# Antibody design against a WGR domain-containing protein

The target is a WGR domain-containing protein from Asticcacaulis.

Target sequence: MLTSPPLFTGEVDASLAKQTEGARMWYRVMLKGENFVMKLSGKQTVHGFYTTRYVEATSEDDAEMKAVELIREDNYLRERVRNPKSDPPMIYLEEIEVLSSHSGEAGSGYSFYSDDD

Starting antibody Fv, numbered sequentially along each chain: VH: QVQLQQSGAELVKPGASVKISCKASGVSLHFVLINWVKQRPGKGLEWIGQISLSTGYINYNGKFKGKATLTADKSSSTAYMQLSSLSSEDSAVYFCARTILSGFPFYMDYWGQGTSVTVSS VL: DIQMTQTTSSLSASLGDRVTISCRASQDIDNQLNWYQQKPDGTVKLLIYYTASLQSGVPSRFSGSGSGTDYSLTISNLEQEDIATYFCQQSLSSTWTFGGGTKLEIK

Folding the sequences together gives this model.
Amino acid sequence: MLTSPPLFTGEVDASLAKQTEGARMWYRVMLKGENFVMKLSGKQTVHGFYTTRYVEATSEDDAEMKAVELIREDNYLRERVRNPKSDPPMIYLEEIEVLSSHSGEAGSGYSFYSDDD
Amino acid sequence: QVQLQQSGAELVKPGASVKISCKASGVSLHFVLINWVKQRPGKGLEWIGQISLSTGYINYNGKFKGKATLTADKSSSTAYMQLSSLSSEDSAVYFCARTILSGFPFYMDYWGQGTSVTVSS
Amino acid sequence: DIQMTQTTSSLSASLGDRVTISCRASQDIDNQLNWYQQKPDGTVKLLIYYTASLQSGVPSRFSGSGSGTDYSLTISNLEQEDIATYFCQQSLSSTWTFGGGTKLEIK
Repeated sequence: MLTSPPLFTGEVDASLAKQTEGARMWYRVMLKGENFVMKLSGKQTVHGFYTTRYVEATSEDDAEMKAVELIREDNYLRERVRNPKSDPPMIYLEEIEVLSSHSGEAGSGYSFYSDDD
Repeated sequence: QVQLQQSGAELVKPGASVKISCKASGVSLHFVLINWVKQRPGKGLEWIGQISLSTGYINYNGKFKGKATLTADKSSSTAYMQLSSLSSEDSAVYFCARTILSGFPFYMDYWGQGTSVTVSS
Repeated sequence: DIQMTQTTSSLSASLGDRVTISCRASQDIDNQLNWYQQKPDGTVKLLIYYTASLQSGVPSRFSGSGSGTDYSLTISNLEQEDIATYFCQQSLSSTWTFGGGTKLEIK
């Protein structure tokens, strides 16, 4: 299982901030979500998803962090996710690729799946 | 400790623009949204929108699109709101307030002191 | 947009009283209801989030309840420092909205 930070409480220590200094590149970042308790059509059920974001960043670690921030900022999830702080949803890096060029589009949308009924 | 320090009061003429600031201290930039809230004399609170300090992602109240422009300066941990084409209806106190994206639920846990904007001829 | 209504715009009560302030949403907001206090000097702070969760540093005489479209804030054993205007706010939708406020005075 990937050990990347799946969910932060909103703070990042100084050592991580130092690691983000470098040349800016575009990255394609595919993320996997697990343990998302979501309220859909009046029901709370547990879901996973795959999603892709494109970010400009100074390192792979910076790109992953920015992609995760975009997911947590997304209104679709914010309106539907119900995990308490004691049982947080998890986001893992699945793939990352440096791009030679990109149109500036950030990506959107999710491919959801359910672990069980 | 977390503090949101807003720029000082503004007296401006109709038709002008004004830019007010909200400096966050005591927090990292990640997973932090700065909200802006308007309060006219004798009226309630209106949410204008929010901006991420680290990504620059913005969510506007549609009523304020075209009136308010939100920006952020990552290097100084400062959010800005510019109000354009000022009229008397823009005279208000404007607050900034923090939301942390630590997970559900969402709320504004710390508020700035407010910035008074007065539009007069 | 979700409309938030506080039908009582001002309220007078005596020290030590139990006071309840009501807030209604135009649709089910799934308990995503927050309460803010604005003191006479204009300062604003969070009291309660997610209907009933008390913010750190807020006295336990404040409590919240409700569900669906109907919510309330209760202040037990009213104190002089509770003179303020109280606003409810929903955070369910992408556009956050406030109630009109209820001004509380001590008689």

No design here was made or tested, so all structures and binding effects are computed predictions.

## Variant 1

Heavy-chain His30, in CDR-H1, lies against target Val12 and Met65 and hydrogen-bonds to Glu69. Heavy-chain Gly103, in CDR-H3, grazes target Arg72, and light-chain Asp30, in CDR-L1, forms salt bridges with target Lys39 and Arg82. Does predicted binding rise after heavy-chain His30Lys and Gly103Ala with light-chain Asp30Glu?

Result: No, it falls sharply, and the starting design remains the baseline. The variant cannot be placed reliably on the target. Longer side chains may upset the polar pairings even where their charges suit, but no single change can be blamed.

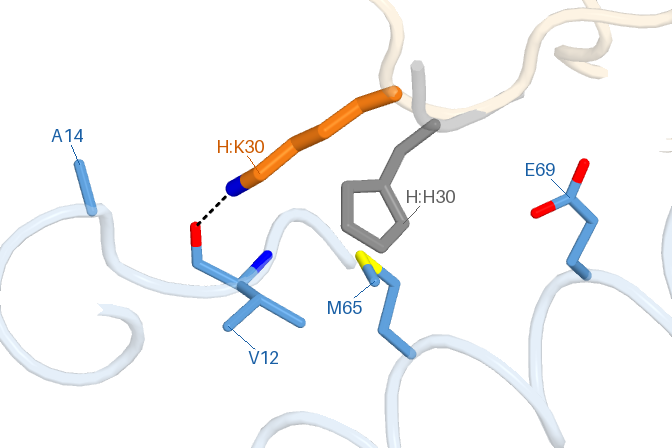
Heavy-chain His30Lys near target Val12, Met65 and Glu69, with the old side chain gray, the new one orange and target residues blue. Only one of the repeated predictions is pictured each time, with dashes for its possible hydrogen bonds; a bond that most other predictions lack is treated as absent in the text.

## Variant 2

Should you expect heavy-chain His30Thr alone, at the position touching target Val12, Met65 and Glu69, to leave predicted binding intact or change it?

Result: Change it, for the worse, so the baseline stays. The binding geometry is uncertain. Since lysine also appeared in a poorer variant, histidine may offer a useful pairing: a flat ring for the nonpolar residues and a well-placed hydrogen bond to target Glu69.

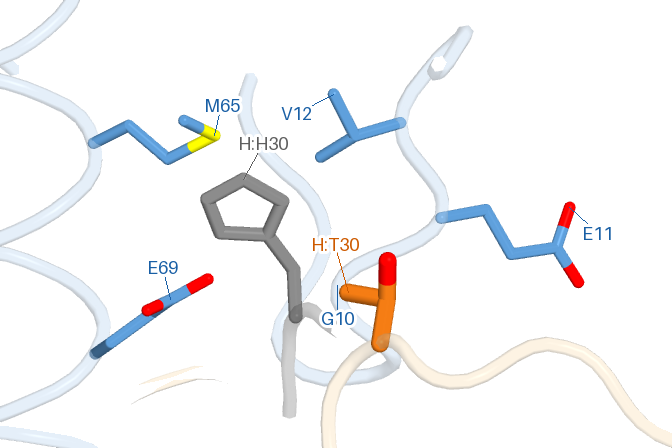
Heavy-chain His30Thr near target Val12, Met65 and Glu69.

## Variant 3

Heavy-chain Gly26 and Val32, both in CDR-H1, have no consistent contact with the target. Heavy-chain Leu101, in CDR-H3, rests against target Glu73 and Arg78, and its backbone hydrogen-bonds to Arg72. Is the predicted effect of heavy-chain Gly26Val, Val32Arg and Leu101Phe enhancing, neutral or detrimental?

Result: Strongly detrimental, and none is kept. No dependable arrangement of the complex emerges. All three changes add bulk and could distort the loops, but their effects cannot be separated.

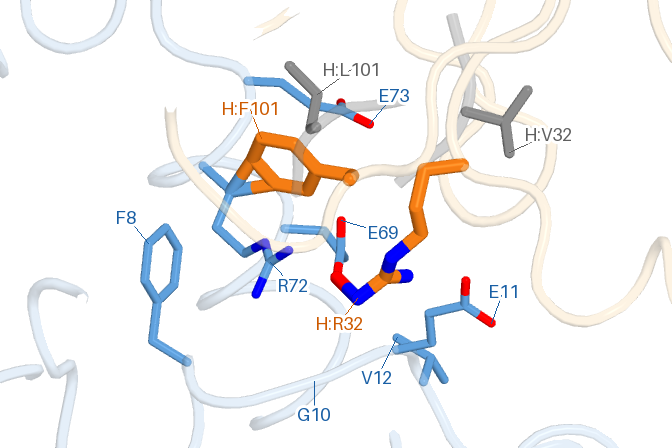
Heavy-chain Leu101Phe and Val32Arg, with target Val12, Glu69, Arg72 and Glu73.

## Variant 4

Heavy-chain Ser102, in CDR-H3, only brushes target Phe8, Arg72 and Lys85. Is Ser102Gly predicted to be harmful or helpful to the complex?

Result: Harmful, and the baseline is unchanged. The variant's placement is uncertain, and such light contacts explain little. Glycine may make the loop too flexible to hold its binding shape.

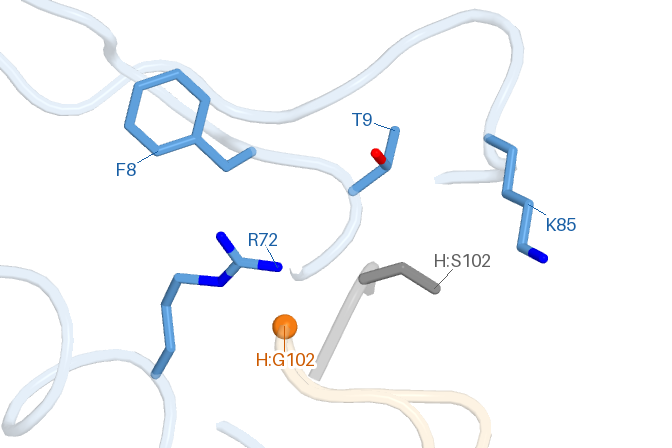
Heavy-chain Ser102Gly laid onto the earlier design's pose, near target Phe8, Arg72 and Lys85.

## Variant 5

Heavy-chain Phe104, in CDR-H3, sits against target Arg82. If you tried Phe104Trp, what outcome would you anticipate?

Result: A large improvement in predicted binding, making this the new baseline. The antibody shifts on the target, and the tryptophan nestles among target Phe36, Arg72, Arg78, Val81 and Pro89. Its larger ring probably fills this site better, burying nonpolar surface while lying alongside the arginines.

Elsewhere, heavy-chain Tyr57 gains a hydrogen bond to target Asn75, and heavy-chain Thr55 trades its packing against target Glu73 for Lys66. Heavy-chain Ser52 loses its hydrogen bond to target Glu73, and heavy-chain Leu101 leaves target Arg78.

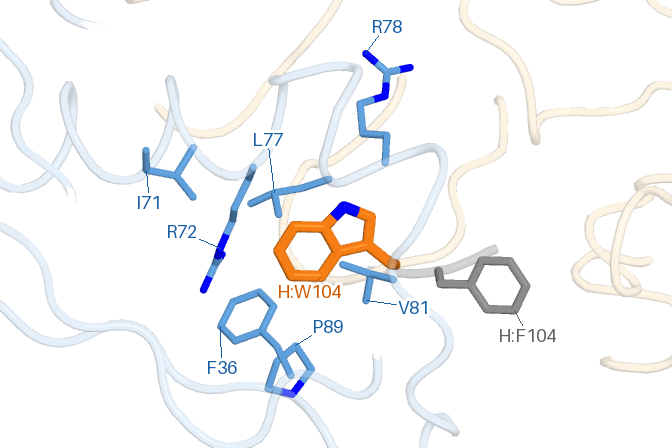
Heavy-chain Phe104Trp among target Phe36, Arg72, Arg78, Val81 and Pro89.

## Variant 6

Light-chain Leu92, in CDR-L3, lies against target Glu79. Does predicted binding rise after Leu92Ser?

Result: No, it falls, and the Phe104Trp baseline stays. The serine only skims target Arg78, Glu79 and Arg82. Light-chain Ser94 gains packing and another hydrogen bond with target Glu79, but in this setting that apparently does not replace the surface leucine covered.

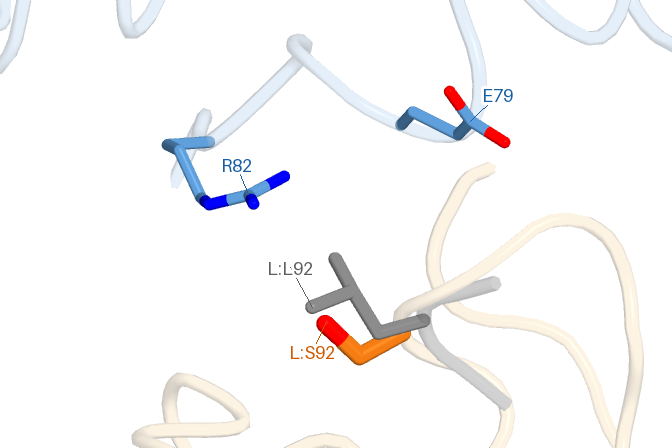
Light-chain Leu92Ser beside target Glu79 and Arg82.

## Variant 7

Heavy-chain Val32 makes no lasting contact with the target. Should you expect Val32Tyr to leave predicted binding intact or change it?

Result: Change it, much for the worse, so it is dropped. No reliable bound position is found, and direct contacts do not explain the loss. Arginine here was also part of a much poorer variant, suggesting that a compact residue supports the neighboring heavy-chain His30 and Phe31.

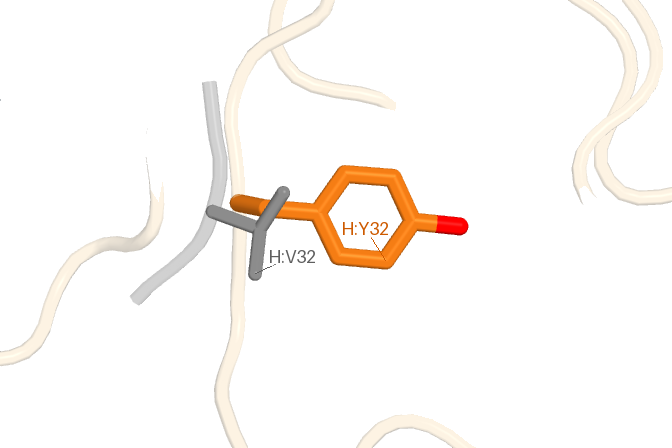
Heavy-chain Val32Tyr, with no target residue close enough to be drawn.

## Variant 8

In the baseline, heavy-chain Val32 is clear of the target, heavy-chain Ser102 grazes target Arg72, and light-chain Leu92 meets target Glu79. How would you classify the predicted effect of heavy-chain Val32Tyr and Ser102Glu with light-chain Leu92Ser: enhancing, neutral or detrimental?

Result: Strongly detrimental, and the baseline holds. The complex has no trustworthy geometry. Val32Tyr causes a large decline alone and could account for this one, so little can be concluded about Ser102Glu.

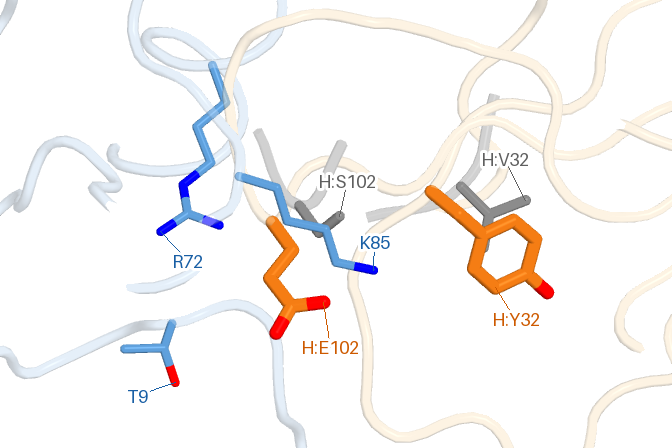
Heavy-chain Ser102Glu and Val32Tyr, with target Thr9, Arg72 and Lys85.

## Variant 9

Heavy-chain Tyr57, in CDR-H2, rests on target Glu73 and hydrogen-bonds to Asn75. Light-chain Leu92 touches target Glu79, while light-chain Ser94 touches target Asn75 and makes a backbone hydrogen bond to Glu79. Is heavy-chain Tyr57Arg with light-chain Leu92Glu and Ser94Gly predicted to be harmful or helpful?

Result: Very harmful, and none is carried forward. The antibody's position is unresolved. Losing the aromatic ring, placing a negative charge near target Glu79 and loosening CDR-L3 could each contribute.

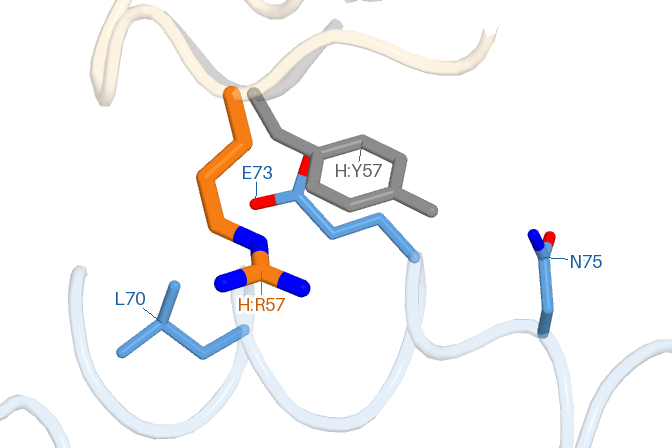
Heavy-chain Tyr57Arg near target Leu70, Glu73 and Asn75.

## Variant 10

Heavy-chain Ser102 brushes target Arg72, heavy-chain Pro105 in the same loop has no regular target contact, and light-chain Leu92 lies against target Glu79. What would you anticipate from heavy-chain Ser102Glu and Pro105Ala with light-chain Leu92Ser?

Result: An improvement in predicted binding, and all three enter the baseline. Heavy-chain Glu102 reaches target Glu11, heavy-chain Ala105 makes no consistent contact, and light-chain Ser92 skims target Glu79 and Arg82. Heavy-chain Gly103 gains a backbone hydrogen bond to target Arg72. Heavy-chain Ser52 recovers its hydrogen bond to target Glu73, and heavy-chain Thr55 returns to that residue from Lys66.

Two glutamates meeting is no obvious advantage, so a better-seated CDR-H3 is a more plausible explanation. Leu92Ser is unfavorable alone, which points to the heavy-chain changes or the combination, without isolating any one change.

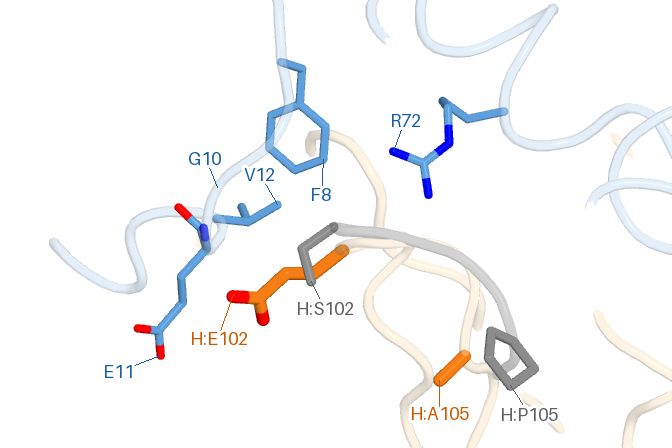
Heavy-chain Ser102Glu and Pro105Ala, with target Phe8, Glu11, Val12 and Arg72.

## Variant 11

Light-chain Tyr49, in the framework, makes glancing contact with target Lys85. Does predicted binding rise after Tyr49Phe?

Result: No, it stays about level, and the baseline keeps tyrosine. The phenylalanine has no persistent target contact, suggesting that the hydroxyl contributes little at this edge of the interface.

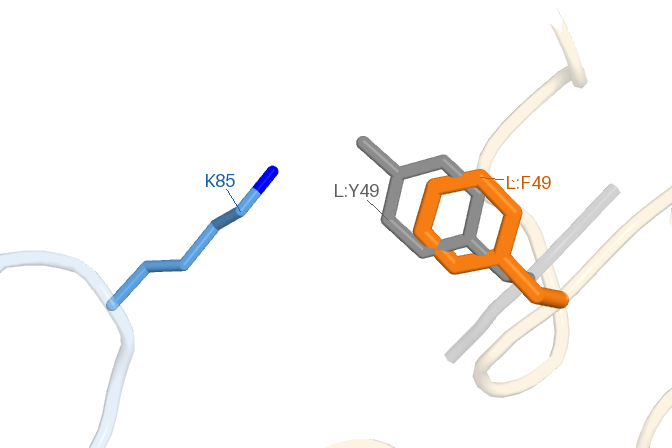
Light-chain Tyr49Phe near target Lys85.

## Variant 12

Heavy-chain Tyr57 now lies against target Glu73 and hydrogen-bonds to both that residue's backbone and target Asn75. Should you expect Tyr57Arg alone to leave predicted binding intact or change it?

Result: Change it, greatly for the worse, so tyrosine stays. The variant cannot be positioned with confidence. Arginine might seem a good partner for target Glu73, but both variants carrying it here fare badly. The site probably depends more on a rigid ring and well-placed hydrogen bonds than on opposite charge.

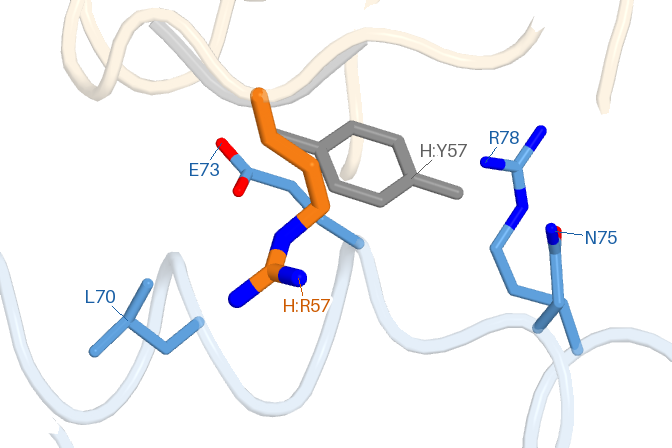
Heavy-chain Tyr57Arg laid onto the earlier design's pose, near target Glu73 and Asn75.

## Variant 13

Heavy-chain Phe31, in CDR-H1, fits against target Val12, Met65, Val68, Glu69 and Arg72, with a backbone hydrogen bond to Glu69. Is the predicted effect of Phe31Trp enhancing, neutral or detrimental?

Result: Strongly detrimental, and it is not adopted. Tryptophan keeps these contacts except target Val12, but losses spread further. Heavy-chain His30 stops packing against target Glu69, heavy-chain Tyr57 loses its bond to the target Glu73 backbone, and heavy-chain Gly103 loses its bond to target Arg72. Phenylalanine probably fills this site already, so a larger ring may displace the surrounding loops.

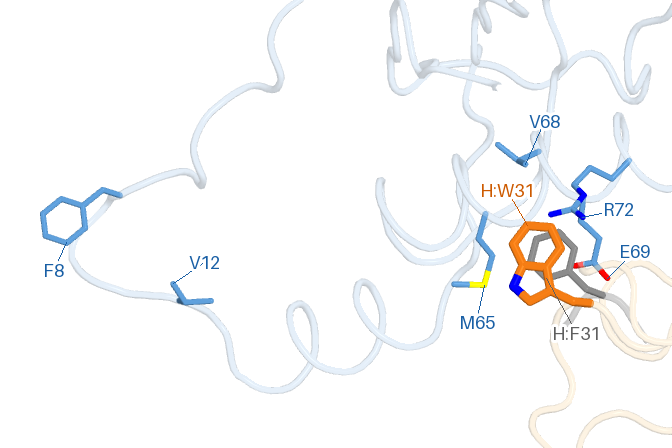
Heavy-chain Phe31Trp among target Val12, Met65, Val68, Glu69 and Arg72.

## Variant 14

Heavy-chain Gly26, at the start of CDR-H1, has no sustained target contact. Is Gly26Arg predicted to be harmful or helpful?

Result: Neither; it is roughly neutral, and the baseline stays. Arginine finds no consistent partner on the target either, and probably remains exposed to solvent.

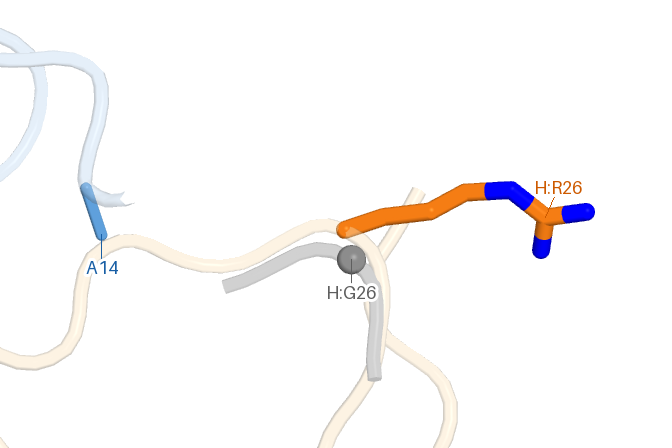
Heavy-chain Gly26Arg near target Ala14.

## The best design

Variant 10 is the best overall, carrying heavy-chain Ser102Glu, Phe104Trp and Pro105Ala with light-chain Leu92Ser. It is predicted to bind far better than the starting design, with moderate confidence in the modelled interface.

Final sequence: VH: QVQLQQSGAELVKPGASVKISCKASGVSLHFVLINWVKQRPGKGLEWIGQISLSTGYINYNGKFKGKATLTADKSSSTAYMQLSSLSSEDSAVYFCARTILEGWAFYMDYWGQGTSVTVSS VL: DIQMTQTTSSLSASLGDRVTISCRASQDIDNQLNWYQQKPDGTVKLLIYYTASLQSGVPSRFSGSGSGTDYSLTISNLEQEDIATYFCQQSSSSTWTFGGGTKLEIK

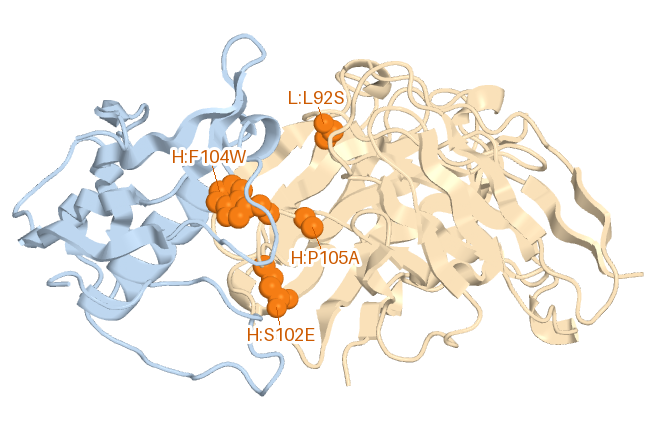
The final complex, with the target pale blue, the antibody pale orange and side chains that differ from the start as orange spheres.

## What this target wants from a binder

The predictions favor aromatic rings sized to their sites. Tryptophan at heavy-chain 104 gives the clearest gain, ending up among target Phe36, Arg72, Leu77, Arg78, Val81 and Pro89. The smaller phenylalanine suits heavy-chain 31, against target Val12, Met65 and Val68.

They also favor hydrogen-bonding side chains along the target's acidic helical surface. Heavy-chain His30 and Ser54 meet target Glu69, while heavy-chain Ser52, Thr55 and Tyr57 meet target Glu73. CDR-H3 adds backbone bonds to target Arg72, and light-chain Ser94 bonds to target Glu79. Acidic light-chain Asp28 and Asp30 pair with target Lys39, the latter also with Arg82. Of these polar side chains, only His30 and Tyr57 are changed individually, so support for the rest comes mainly from modelled contacts.

In the heavy chain, the predictions argue against threonine at 30, tryptophan at 31, bulk at 32, arginine at 57 and glycine at 102. They favor light-chain Leu92Ser only alongside heavy-chain Ser102Glu and Pro105Ala, and show no benefit from heavy-chain Gly26Arg or light-chain Tyr49Phe.